Side-chain replacements in a minibinder for a bacterial phosphohistidine phosphatase

A binder for this site on the phosphohistidine phosphatase of a Gammaproteobacteria bacterium faces a mixed surface. Basic and acidic side chains, exposed loop backbone and nonpolar patches lie close together, and a 69-residue minibinder has to meet them with two helices.

Target sequence: MKILYLLRHAKSSWNDAQLEDKDRPLNDRGVSDIPIMAARLRKNSSIEGIISSTALRACTTAKLIAEGIGFPVESVNLDPTIYLSGPLKLLEIVRNLDDRLEKVMLVCHNPTITEFANCLSGANIDNVPTCGLVKIKLDTNSWGHAEFGKGTLLDFDYPKKEP

Starting binder sequence: MSPKENLIDQIEELGYLEVVLAHLIRELKEAVEEGKVIDAKNIAKEYDKIYEEYLENEAVIIEKYKALQ

Computed backbone of the complex, before any changes:
Amino acid sequence: MKILYLLRHAKSSWNDAQLEDKDRPLNDRGVSDIPIMAARLRKNSSIEGIISSTALRACTTAKLIAEGIGFPVESVNLDPTIYLSGPLKLLEIVRNLDDRLEKVMLVCHNPTITEFANCLSGANIDNVPTCGLVKIKLDTNSWGHAEFGKGTLLDFDYPKKEP
Amino acid sequence: MSPKENLIDQIEELGYLEVVLAHLIRELKEAVEEGKVIDAKNIAKEYDKIYEEYLENEAVIIEKYKALQ
């Protein structure tokens, strides 16, 4: 069984106008949201792989999530092709995942994350907010056979979602 | 999210799309300079797709702002 976790990076800071977009750090709200989502993941999952955009806001989110769920931070993979990319790039990354892994997280950006989640699962999510998490079961036992429309939305969660 | 938080998030997303568009322009320029006709055509198609998303998001921002008034 293949389960994909799509995480939008936590909220970033716009305080330094001289920074390049890829170098914008998390803001205080972003940092505070991460433990909330990590606690929920720790209760309900055993994630075996984490791949993140190299944008600072994304890789910081990925590393803090890893710490919160007990995933080795050194095992977080950074993939620069996620940054500034569309849904087809994300599908390509999924198709190249190691089939020994069953539960893998991608840490990526909007609007691509919302579009990809909907394309893959047939859902109608309006928007994945920062630190929002989409859980999708693929209709295949091999990552290489992932296809748009061949997934099932299992869960959509975010920091301010009420129980 | 509150309506104001949703609007701010949409505005920040528009800013990211501007970075994507600028990136595609640089890649298109490089592909043309290197004579990579197929790559240039594909980059231009991606630019058009992202530009349409930009316009759609801009329209949504305007509507959400009006709803706050």

All structures and binding outcomes here are computed predictions, with no experimental measurement behind them.

In the starting model, the binder's first helix makes most of the contacts. Its D9 and E12 pair with target R8 and K11, its E13 and L17 rest against target P111, and its Y16, V19, V20 and H23 gather around target L84. On the second helix, binder K49 and E53 both lie near target E115. Each candidate is built on and compared with the current lead, the best design so far, which at first is the starting binder.

1. V20Q lowers predicted affinity sharply. In the current lead, this first-helix valine lies against target L84, whereas the glutamine candidate has no reliably modelled position on the target. A longer, polar side chain probably suits a leucine neighbor poorly, though there are no dependable new contacts to inspect. The starting binder remains the current lead.

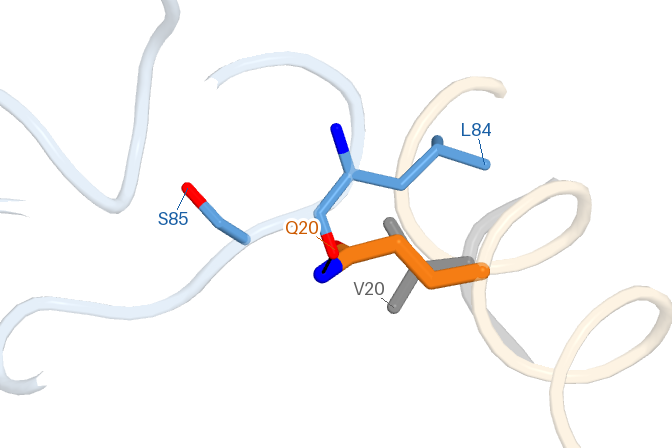
Binder V20Q with target L84 and S85, showing the old side chain in gray, the new one in orange and target residues in blue. Only one of the repeated predictions is pictured each time, with dashes for its possible hydrogen bonds; the text goes by what most predictions agree on, which may be fewer bonds.

2. E13D leaves predicted affinity about the same. The glutamate hydrogen-bonds to target N110 and rests against N110 and P111. Aspartate, one carbon shorter, gives up those contacts and forms a salt bridge with target R8. The exchange appears roughly even, and the current lead stays.

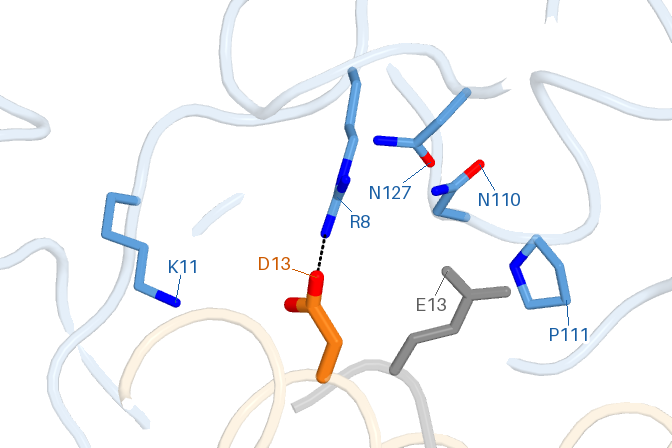
Binder E13D with target R8, K11, N110, P111 and N127.

3. E13D+E53M is predicted to strengthen binding greatly. Binder D13 now pairs with target R8 while keeping the contacts with target N110 and P111. On the second helix, methionine replaces a glutamate that sits near the like-charged target E115, and it settles against target P87, P111 and E115. Binder E46 also gains contacts with target G86 and L88, while binder E5 loses its salt bridge to target K160. Since E13D alone changes little, E53M makes the difference in this background, probably by trading repulsion for nonpolar contact. Both replacements enter the current lead.

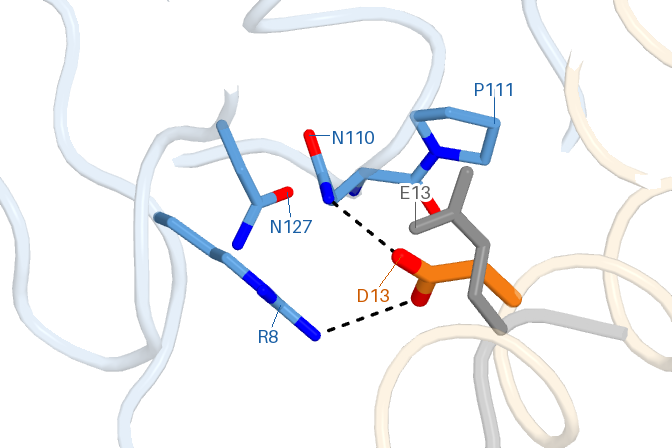
Binder E13D with target R8, N110, P111 and N127.

4. With L17F+K49E, predicted affinity is much lower. Binder position 17 touches target P111 as either leucine or phenylalanine. Reversing the charge at binder position 49 removes a salt bridge to target E115, although the glutamate stays against target P87 and hydrogen-bonds to the backbone of target L88. The lost charge pair is a plausible cause, but the bulkier ring could also contribute. Neither replacement is kept.

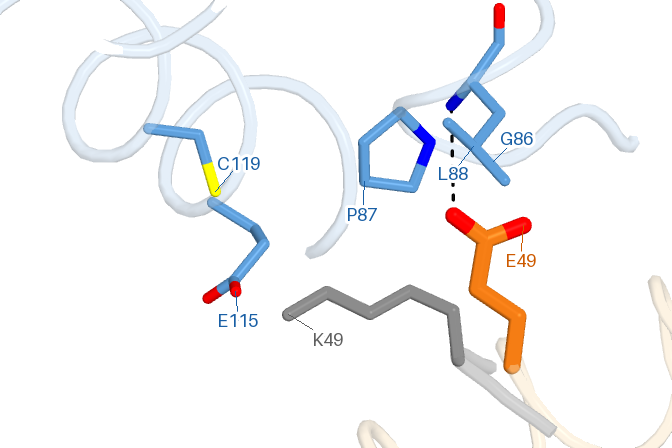
Binder K49E with target G86, P87, L88, E115 and C119.

5. Y16Q is expected to hurt binding badly. The tyrosine, midway along the first helix, fits against target Y83, L84 and H109 and hydrogen-bonds to the L84 backbone. With glutamine the binder shifts, and the new side chain instead meets target W14 and hydrogen-bonds to target R57 and the N110 backbone. These polar links apparently cannot stand in for a broad aromatic ring that helps seat the helix. The current lead keeps Y16.

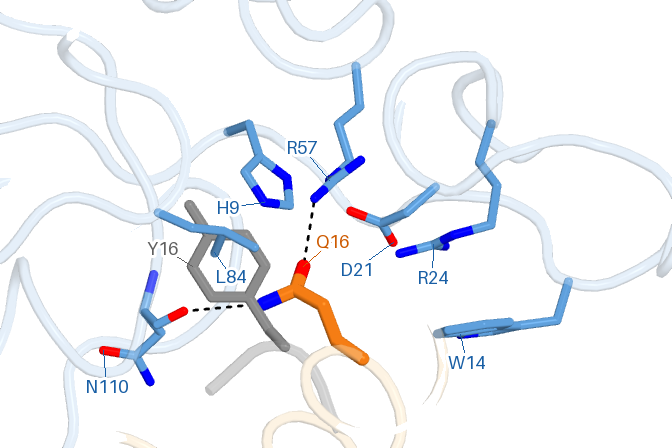
Binder Y16Q with target residues including W14, R57, L84 and N110.

6. Predicted affinity decreases with D13S+H23I. Serine hydrogen-bonds to target R8 and N110, but lacks the aspartate's salt bridge to R8 and its contact with target P111. Farther along the first helix, isoleucine touches target L84 as the histidine does. Losing a negative charge beside an arginine may explain the decline, though the two replacements are not separated and contacts also rearrange near the binder's N-terminus. Both are dropped.

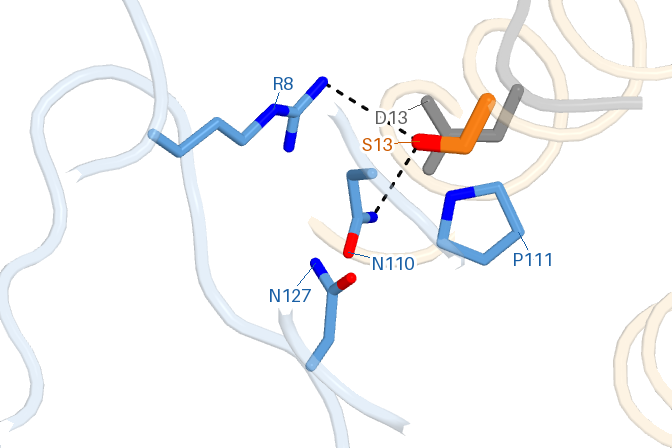
Binder D13S with target R8, N110, P111 and N127.

7. N57F is predicted to weaken binding. This second-helix asparagine only grazes target P111, while phenylalanine rests against it. An aromatic ring on a proline is often favorable, so the contacts do not explain the result. The current lead is unchanged.

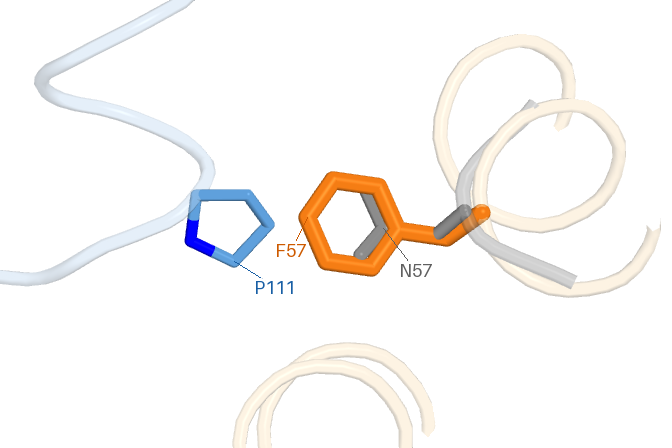
Binder N57F with target P111.

8. E46S brings a large decrease in predicted affinity. From the second helix, the glutamate hydrogen-bonds to the backbone of target G86, L88 and K89, where a loop turns into a helix. Backbone NH groups are typically exposed at the start of a helix and make good partners for a carboxylate. Serine holds no lasting contact with the target, probably because it is too short to reach. A new salt bridge between binder D9 and target K11 does not make up the loss, and E46 stays.

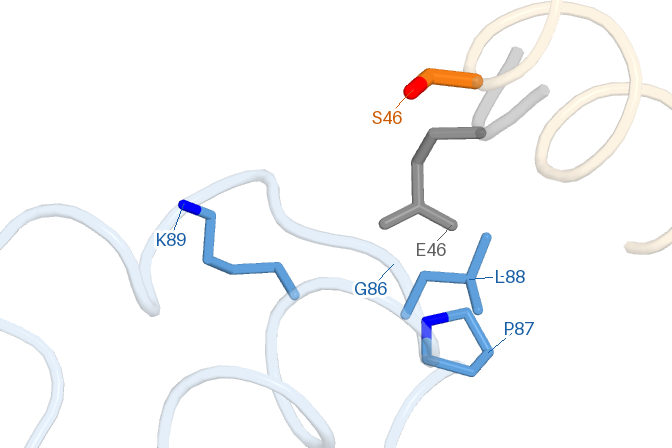
Binder E46S with target G86, P87, L88 and K89.

9. E12R is predicted to be very harmful. The first-helix glutamate forms a salt bridge with target K11, and both hydrogen-bonds to and leans on target W14. With arginine, the binder cannot be placed with any certainty. A larger, positive side chain may repel the lysine or crowd the tryptophan. The replacement is discarded.

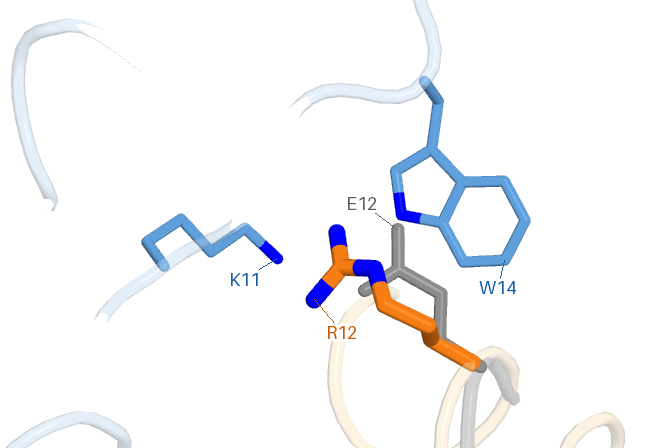
Binder E12R, laid onto the earlier design's pose, with target K11 and W14.

10. For E5F+E46K, predicted affinity is far lower. In the current lead, binder E5 pairs with target R29 near the start of the first helix, and binder E46 holds the target backbone at G86, L88 and K89. The candidate yields no trustworthy bound arrangement. Lysine cannot accept hydrogen bonds from backbone NH groups, and phenylalanine cannot form a salt bridge, so either could contribute. Neither is carried forward.

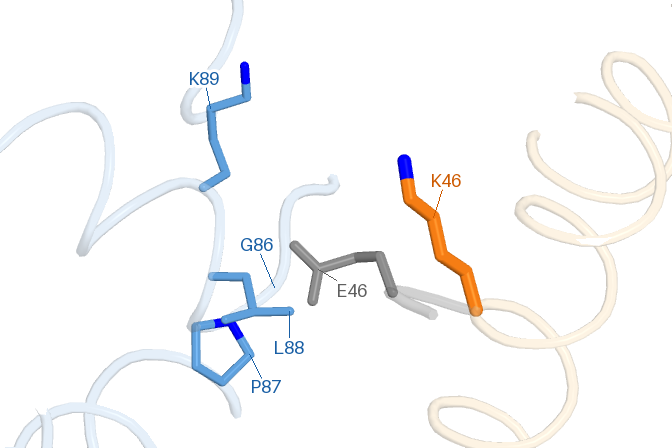
Binder E46K with target G86, P87, L88 and K89.

11. E12Q+H23F is predicted to be harmless, with no clear gain. Glutamine stays against target W14 but loses the hydrogen bond to it and the salt bridge to target K11. Phenylalanine preserves the histidine's contact with target L84. Unless the two effects cancel, binder position 12 can do without its negative charge, which suggests that arginine's trouble there comes from positive charge or bulk. The current lead stays as it is.

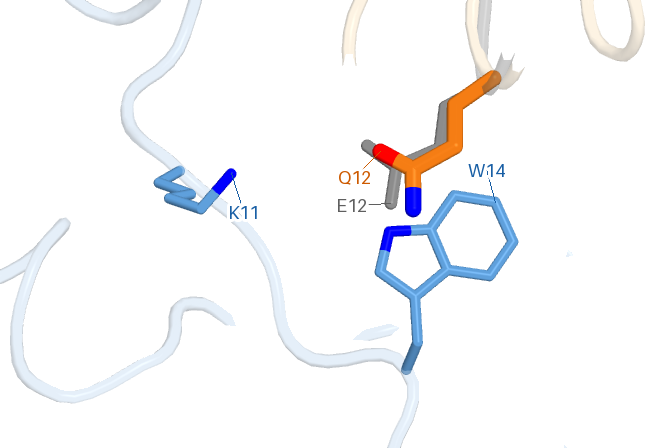
Binder E12Q with target K11 and W14.

12. With Q10R, predicted affinity increases. The first-helix glutamine has no consistent partner on the target. Arginine reaches a target loop, forming a salt bridge with D126, hydrogen-bonding to its backbone and lying against N127. A long, positive side chain seems to put an idle position to use beside this acidic, polar stretch. The candidate becomes the current lead.

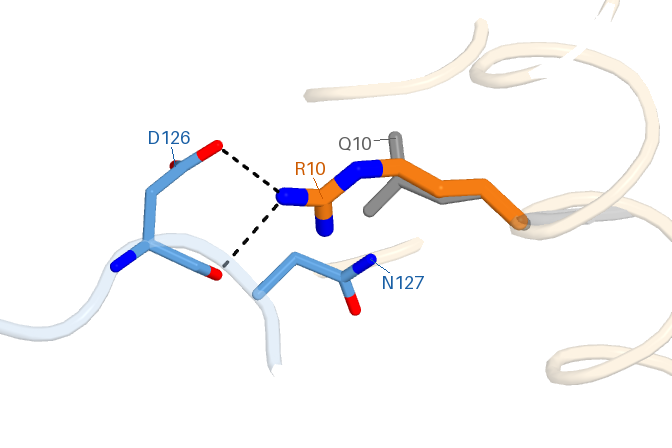
Binder Q10R with target D126 and N127.

13. V20Q, now made on the updated current lead, is expected to hurt binding. This time the glutamine can be modelled in place: it touches target L84, as valine does, and adds hydrogen bonds to target T112 and the backbone of L84 and S85. Those bonds may not repay the cost of stripping water from an amide and fixing a flexible side chain. The loss is smaller than in candidate 1 but points the same way, and V20 is retained.

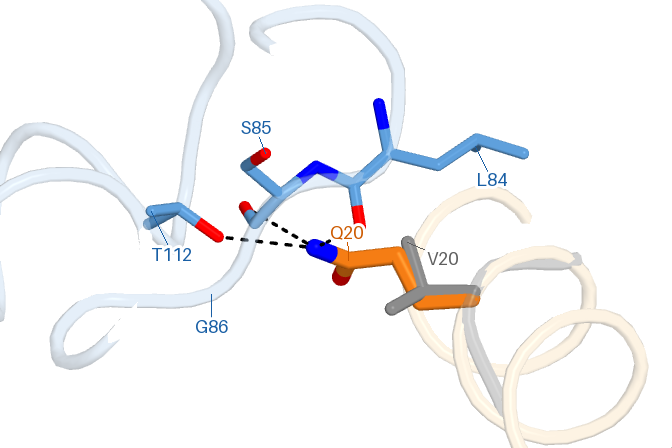
Binder V20Q with target L84, S85, G86 and T112.

14. D13W+N57W is predicted to weaken binding severely. In the current lead, binder D13 engages target R8, N110 and P111, and binder N57 lies at the fringe of that same proline. With two tryptophans, the binder's placement becomes uncertain. Crowding around target P111 and loss of the charge pair are both reasonable explanations, and the blame cannot be divided. Both replacements are dropped.

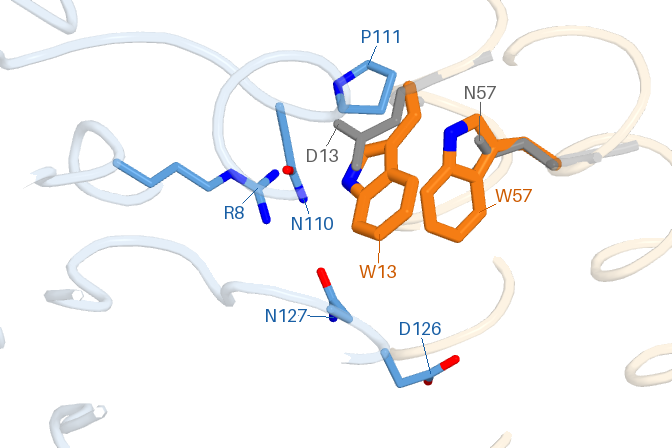
Binder D13W+N57W with target R8, N110, P111, D126 and N127.

15. N57L gives higher predicted affinity. Leucine, like asparagine, only brushes target P111, and binder R10 even loses its salt bridge and backbone hydrogen bond to target D126. The contacts therefore do not account for the gain. Leucine favors helices more than asparagine or phenylalanine does and may steady the second helix, but that is conjecture. The replacement joins the current lead.

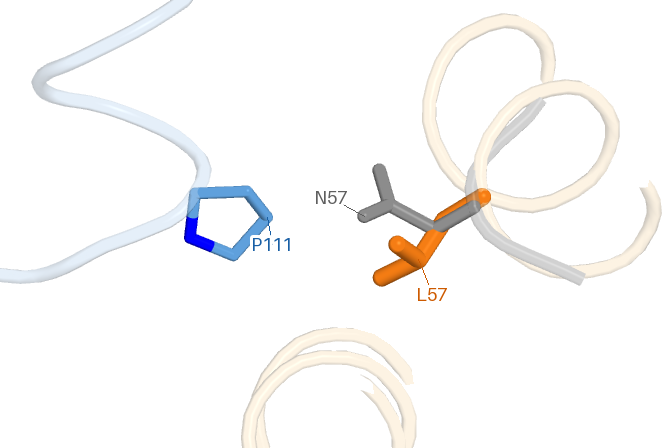
Binder N57L with target P111.

16. Predicted affinity decreases steeply with D9P+E46Q. In the current lead, binder D9 pairs with target R8, and binder E46 hydrogen-bonds to the backbone of target L88 and K89. No dependable complex emerges for the candidate. Proline removes a charge and may distort the first helix, while a neutral glutamine may hold the target backbone less well. Their separate effects are unknown, and neither is kept.

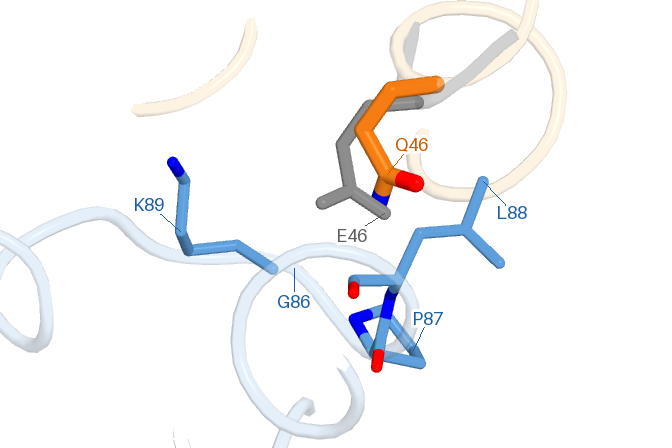
Binder E46Q, laid onto the earlier design's pose, with target G86, P87, L88 and K89.

The best design overall is candidate 15, which carries Q10R+E13D+E53M+N57L. Its predicted affinity is far higher than that of the starting binder, and its interface is modelled with confidence.

Final binder sequence: MSPKENLIDRIEDLGYLEVVLAHLIRELKEAVEEGKVIDAKNIAKEYDKIYEMYLELEAVIIEKYKALQ

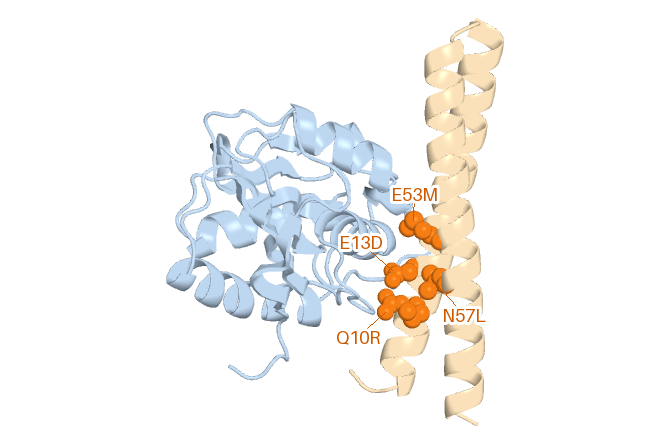
The whole final complex, with the target in pale blue, the binder in pale orange and side chains that differ from the start as orange spheres.

Against this target, the predictions favor a nonpolar center. On the binder's first helix, that means an aromatic Y16 against target Y83, L84 and H109, and a compact V20 beside target L84. On the second, it means a flexible, uncharged M53 against target P87, P111 and E115. Leucine is preferred at binder position 57 despite little direct contact.

Around that center, the predictions favor side chains matched to the local charge and backbone. A long, acidic binder E46 reaches the target backbone at L88 and K89, and a long, basic binder R10 reaches the target loop at D126 and N127. The best design also keeps binder D9 and D13 by target R8, and binder K49 by target E115, although these charges are removed only in double replacements. Binder position 13 accepts either acid in the starting design, and glutamine at 12 is tolerated together with phenylalanine at 23.

On the binder, the predictions disfavor glutamine at 16 or 20, arginine at 12, serine at 46, glutamate at 53 and phenylalanine at 57. Extra hydrogen bonds or a larger ring do not by themselves raise predicted affinity, so each side chain is best judged by how its size, charge and polarity suit the patch of target it faces.